The starting design is a 119-residue nanobody that sits against a mostly helical face of an ABM domain-containing protein from Roseobacteraceae.

Target sequence: MAHSFISSISLATALTLGPFQIATAQEAIMIVQHQVADYEEWKSVFDDALATRQSVGETAYRVLVDPADSNSVTVIFQWDTVERAQIFAADPILENGMQGAGVTSKPQFNFFKISDG

Starting nanobody: EVQLLESGGGLVQPGGSLRLSCAASGRSISDARLAWFRQAPGKERELVSEINSSDETYYADSVKGRFTISRDNSKNTLYLQMNSLKPEDTAVYYCNAPWFGPGRADDYWGQGTLVTVSS

A model of the two together, with the target as the first chain:
Amino acid sequence: MAHSFISSISLATALTLGPFQIATAQEAIMIVQHQVADYEEWKSVFDDALATRQSVGETAYRVLVDPADSNSVTVIFQWDTVERAQIFAADPILENGMQGAGVTSKPQFNFFKISDG
Amino acid sequence: EVQLLESGGGLVQPGGSLRLSCAASGRSISDARLAWFRQAPGKERELVSEINSSDETYYADSVKGRFTISRDNSKNTLYLQMNSLKPEDTAVYYCNAPWFGPGRADDYWGQGTLVTVSS
Repeated sequence: MAHSFISSISLATALTLGPFQIATAQEAIMIVQHQVADYEEWKSVFDDALATRQSVGETAYRVLVDPADSNSVTVIFQWDTVERAQIFAADPILENGMQGAGVTSKPQFNFFKISDG
Repeated sequence: EVQLLESGGGLVQPGGSLRLSCAASGRSISDARLAWFRQAPGKERELVSEINSSDETYYADSVKGRFTISRDNSKNTLYLQMNSLKPEDTAVYYCNAPWFGPGRADDYWGQGTLVTVSS
């Protein structure tokens, strides 16, 4: 979903500075890579957790698999802020959830801010 | 059966303080990520603050410096201390406890407590 308009709040813009001007994107990208024991079982748990992930900051996701190994999974997440993504990834409770979903390697996390270019 | 029950809301003048409580039952909060959200009339629910199971915290910019999230695991209760309240803080405040367990995830919400900051 695009905010073809969010950016155009126009807004004229110049009048008084309300606290709302441009919506400066604070959204983050979190890329997670790991192995899973069984992709279909992992994916089922992953899909069931959507609402819970959204509560902790996820705003979008895309699942990728290595074309030579469907159990080598990469998930590209959008998150509402880098700080919240880092807090989520560092929470010890997440390790238990991942192991229970069949993650078999130590996940690799990388965090990015979106930079227009 | 997990239940979250918020309390401590009320009517307060600008500049005043309130302390919200969220009492959890049916499950320990010691290994939970906990959060306060709020929803003002006509607006989307928004995150106010969160605390993870290692007590790392996050605050929305609009409340940073004025609100403090904390928890007391021995009482199974999450708190939000709200100082220097503004009319813009008027909302229903919700306690949220997403749990990521082995092979499943559960997302619990309380019923909310109303905070009104009258100008």

All structures and binding changes here are computed predictions, not observations. Numbering is sequential along each chain, not by an antibody scheme, and residues are the nanobody's unless marked as the target's.

In CDR3, Phe100 rests against target Thr52, Arg53, Val56 and Phe88. In CDR2, Asn52 and Ser53 hydrogen-bond to target Ile87 and Asp91, respectively, while Glu50 and Tyr58 meet target Arg84. Arg33 of CDR1 forms a salt bridge with target Asp91. Each candidate is made from, and compared with, the parent: the best design so far.

What does A32S in CDR1 do?

Result: Predicted affinity decreases sharply, and the nanobody can no longer be placed with confidence. Ala32 has no steady target contact, so the contacts do not explain why an added hydroxyl costs so much.

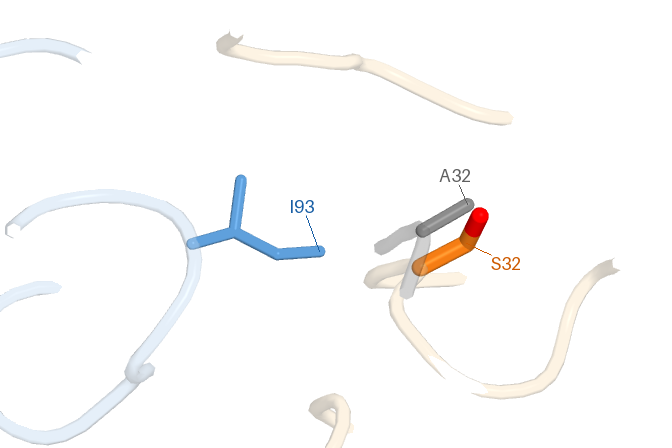
A32S near target Ile93, with the old side chain gray, the new one orange and target residues blue. Only one of the repeated predictions is pictured each time, with dashes for its possible hydrogen bonds; some don't hold up in repeat predictions, and the text doesn't count them.

How does D107Y in CDR3 fare?

Result: There is a large decrease in predicted affinity, with no reliable pose. Asp107 lies against target Thr52 and hydrogen-bonds to target Ser55, an arrangement that a bulky ring may be unable to keep.

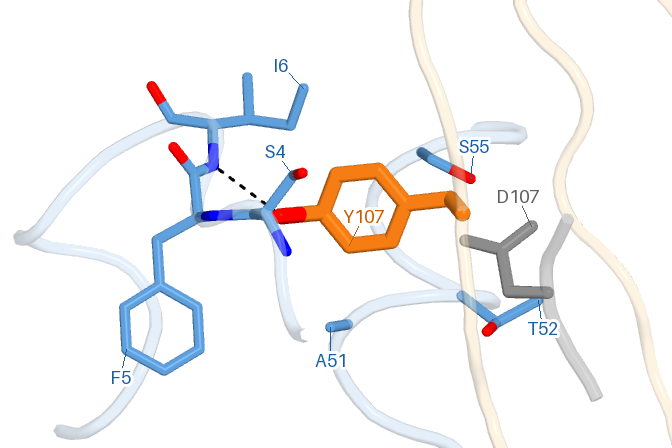
D107Y with target Ala51, Thr52 and Ser55.

What about D31Y/N96I/D107Y, spanning CDR1 and CDR3?

Result: Predicted affinity again decreases greatly, and the placement is uncertain. Asp31 and Asn96 only graze target Ile93 and Ser55, respectively. D107Y could account for the loss, and its companions do not rescue it.

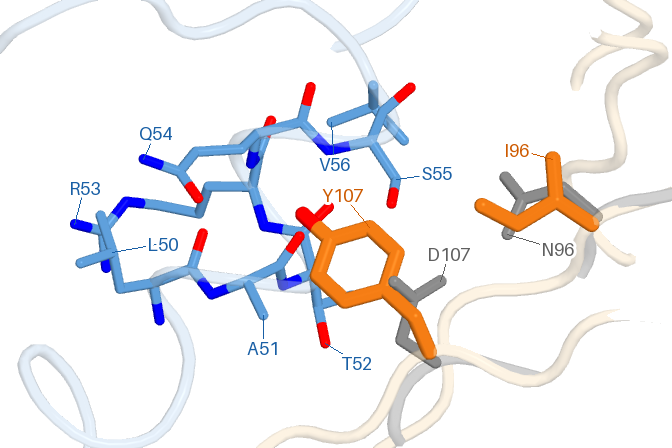
D107Y and N96I overlaid on the parent's pose, near target Thr52 and Ser55.

What follows from D106Y in CDR3?

Result: Predicted affinity increases, and this candidate becomes the parent. Both aspartate and tyrosine merely brush target Thr52, while Arg33 loses a hydrogen bond to the backbone of target Ile87. The contacts leave the gain unexplained.

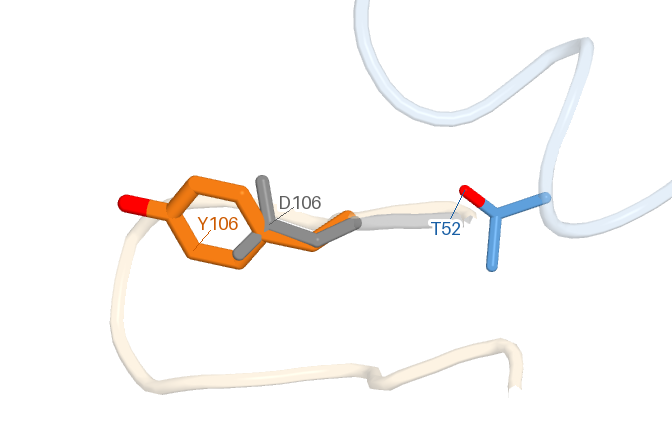
D106Y beside target Thr52.

How does G101R in CDR3 compare?

Result: It decreases predicted affinity. Arginine, like glycine, hardly reaches target Gly97, so it may restrict the loop without adding a useful interaction.

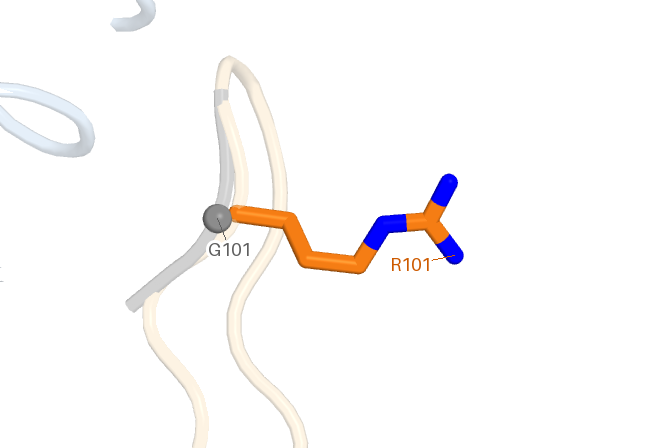
G101R, with no target residue near enough to draw.

What happens with D31W/Y58N/G101T, one substitution in each CDR?

Result: Predicted affinity decreases steeply, and no dependable pose emerges. Asp31 and Gly101 are peripheral, whereas Tyr58 lies across target Thr81, Glu83 and Arg84. Losing that ring is a plausible contributor, though it is not isolated here.

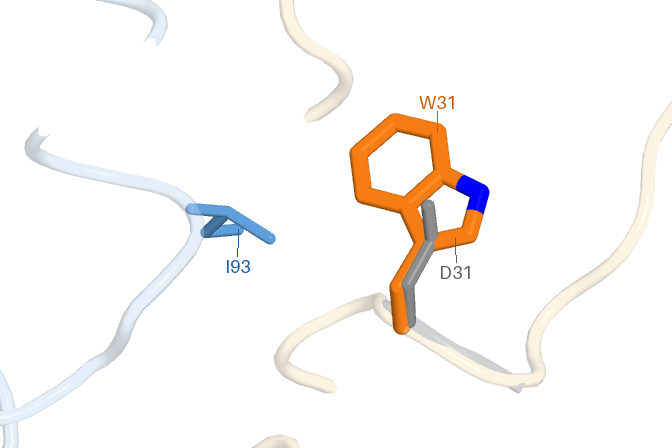
D31W overlaid on the parent's pose, near target Ile93.

What is the effect of A32F/P102G/D107N, in CDR1 and CDR3?

Result: An increase in predicted affinity makes this the new parent. Phe32 gains a faint contact with target Ile93, and Gly102, like proline, skims target Gly100. Asn107 keeps aspartate's contacts with target Thr52 and Ser55, suggesting that they need no negative charge. No single substitution can take the credit.

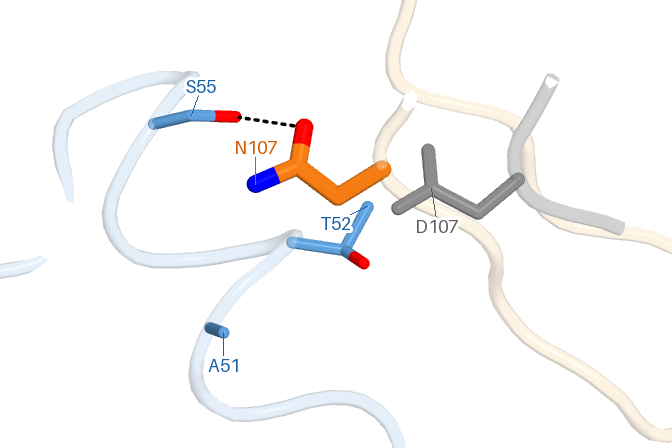
D107N with target Ala51, Thr52 and Ser55.

How does R33Y/N96G/Y106N, in the same loops, fare?

Result: Predicted affinity decreases, and the pose shifts. The parent's hydrogen bonds from Arg33 to the backbone of target Ser55 and from the Tyr106 backbone to target Thr52 disappear, as does Asn96's faint contact. Tyr33 meets target Val56 and Ile87, and Trp99 gains packing. This apparently fails to make up for Phe100 leaving target Thr52 and Phe88, and framework Phe37 leaving target Ser55.

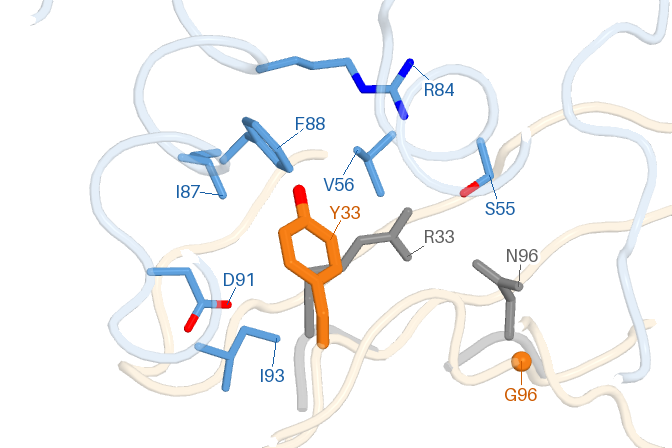
R33Y and N96G with target Ser55, Val56 and Ile87.

What does E56Y/Y58N/Y106D do across CDR2 and CDR3?

Result: This combination decreases predicted affinity. Tyr56 finds no steady partner, and Asn58 contacts target Ile87 in place of target Glu83 and Arg84. Positions 106 and 107 lose their hydrogen bonds to target Thr52 and Ser55, so the cost may be shared.

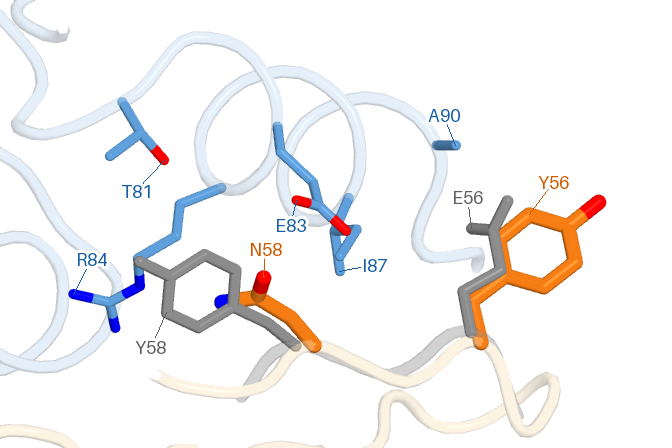
Y58N and E56Y with target Glu83, Arg84, Ile87 and Ala90.

And Y106D alone?

Result: Predicted affinity is essentially unchanged, and the parent stays. The backbone hydrogen bond to target Thr52 fades to a light touch, so neither that bond nor the ring seems essential in this parent.

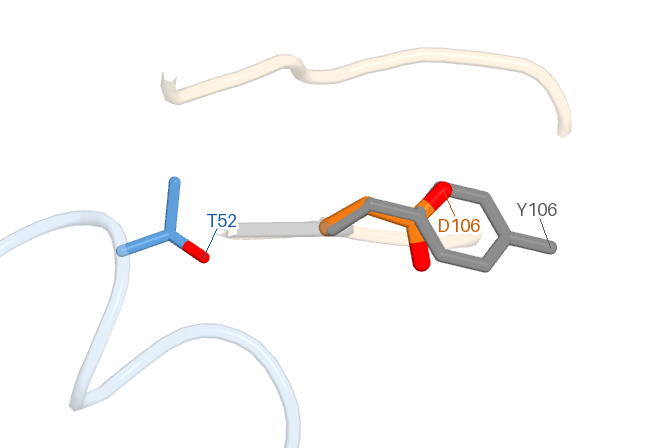
Y106D beside target Thr52.

What comes of D31S/S53D/N107V, which alters every CDR?

Result: A large decrease in predicted affinity follows, without a trustworthy pose. Asp31 makes little contact, but Ser53 hydrogen-bonds to target Asp91 through both backbone and side chain, and an aspartate there would probably be repelled. Valine also cannot reproduce Asn107's hydrogen bond to target Ser55.

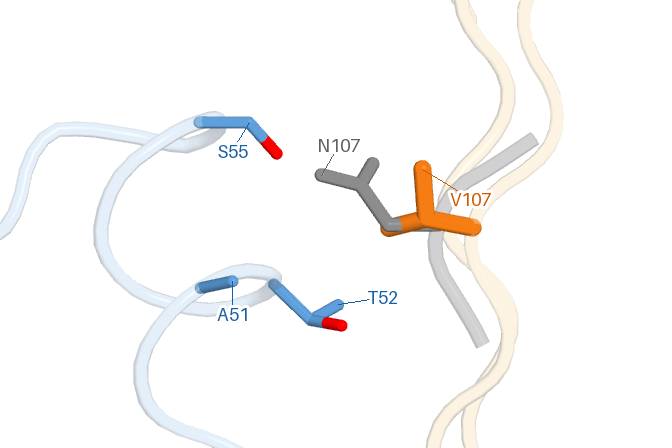
N107V overlaid on the parent's pose, near target Thr52 and Ser55.

How does Y58G in CDR2 compare?

Result: Predicted affinity decreases. Tyrosine's packing against target Glu83 and Arg84 gives way to glancing contacts with target Glu83 and Ile87. The ring probably supplies a broad surface for the target's long side chains to rest on.

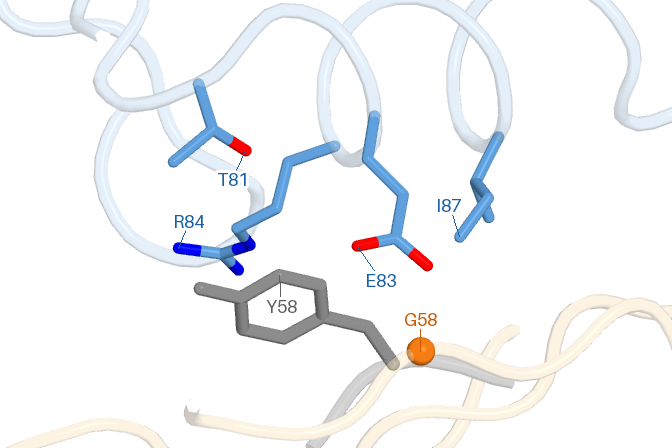
Y58G with target Glu83, Arg84 and Ile87.

What does N52D, also in CDR2, do?

Result: Predicted affinity decreases sharply, and the pose becomes uncertain. Asn52 hydrogen-bonds to the backbone of target Ile87 and lies against target Asp91. Aspartate has nearly the same shape, but it lacks the amide donor and likely repels the neighbouring acid.

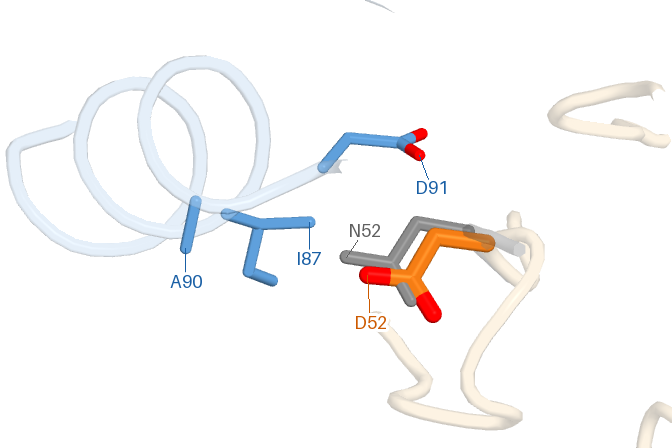
N52D with target Ile87, Ala90 and Asp91.

What happens with P98A/A105G/Y106D, all in CDR3?

Result: Predicted affinity increases, and all three substitutions carry forward. Ala98 loosens its contact with target Val56, Gly105 with target Ala49 and Thr52, and Asp106 with target Thr52. Meanwhile, Phe100 gains packing against target Val56. Smaller residues may let the loop seat that ring better, though the gain belongs to the set.

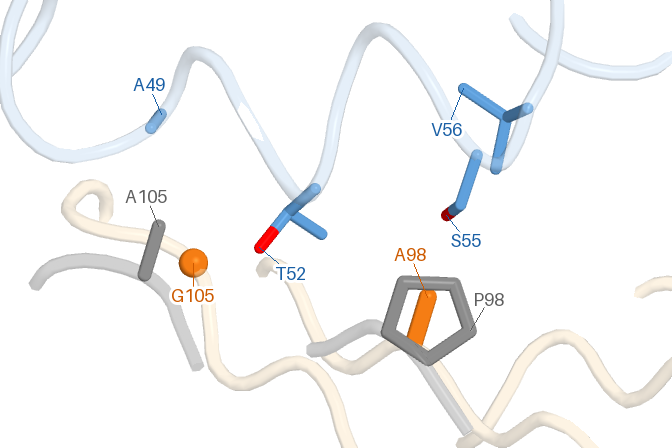
P98A and A105G with target Ala49, Thr52, Ser55 and Val56.

What about G101F/R104D/N107R in the same loop?

Result: Predicted affinity decreases greatly, although Phe101 gains packing against target Val45, Leu94, Gly97 and Met98. Asp104 gives up arginine's salt bridge to target Asp48 and its backbone hydrogen bond with target Ala49, and Arg107 loses the bond to target Ser55. Phe37 and Phe100 also shed contacts. These losses seem to outweigh the new hydrophobic surface.

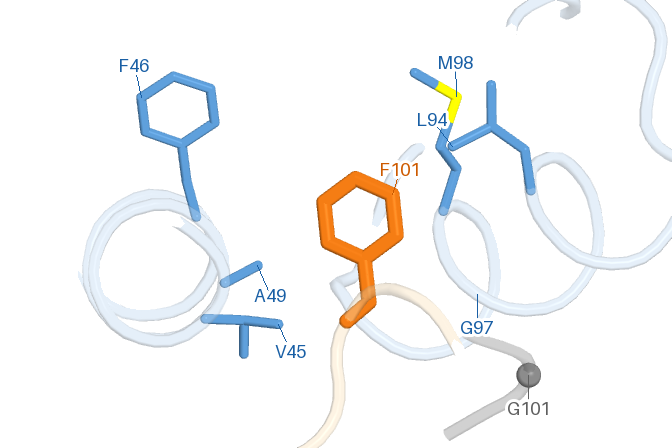
G101F near target Val45, Leu94 and Met98, with the parent overlaid on the candidate's pose.

How does N52K/N96G/F100R, in CDR2 and CDR3, fare?

Result: The decrease in predicted affinity is large, and no convincing pose remains. Asn96 is marginal, but lysine probably cannot match Asn52's short hydrogen-bonding reach. Arginine puts a charge where Phe100 meets hydrophobic target Val56 and Phe88 and positive target Arg53. The separate effects are unresolved.

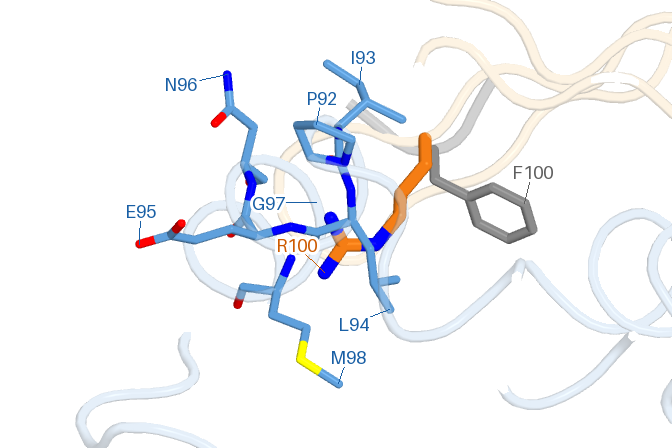
F100R overlaid on the parent's pose, near target Ile93, Leu94 and Gly97.

The best design overall carries A32F/P98A/P102G/A105G/D107N, with position 106 back to aspartate. Its modelled interface is confident, and its predicted affinity shows a large increase over the start.

Final nanobody: EVQLLESGGGLVQPGGSLRLSCAASGRSISDFRLAWFRQAPGKERELVSEINSSDETYYADSVKGRFTISRDNSKNTLYLQMNSLKPEDTAVYYCNAAWFGGGRGDNYWGQGTLVTVSS

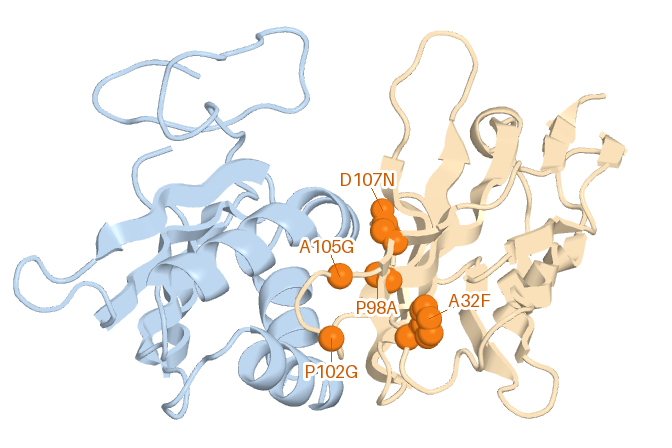
The final complex, with the target pale blue, the nanobody pale orange and side chains that differ from the start as orange spheres.

Against this target, the predictions favor aromatic packing supported by short polar side chains. Phe100 covers the patch around target Val56 and Phe88, and Tyr58 covers target Glu83 and Arg84. Neutral donors at Asn52 and Ser53 suit target Ile87 and Asp91, while a compact hydrogen-bonding residue at 107 suits target Ser55. Glu50 and Arg104 complement the charges of target Arg84 and Asp48. Small residues at 98, 102 and 105 are favored, though only tested in combinations.

The predictions disfavor an acid at 52, loss of the ring at 58, tyrosine at 107, arginine at 101 and, for unclear reasons, serine at 32. Combined substitutions also argue, less certainly, against acids at 53 or 104 and a positive charge at 100.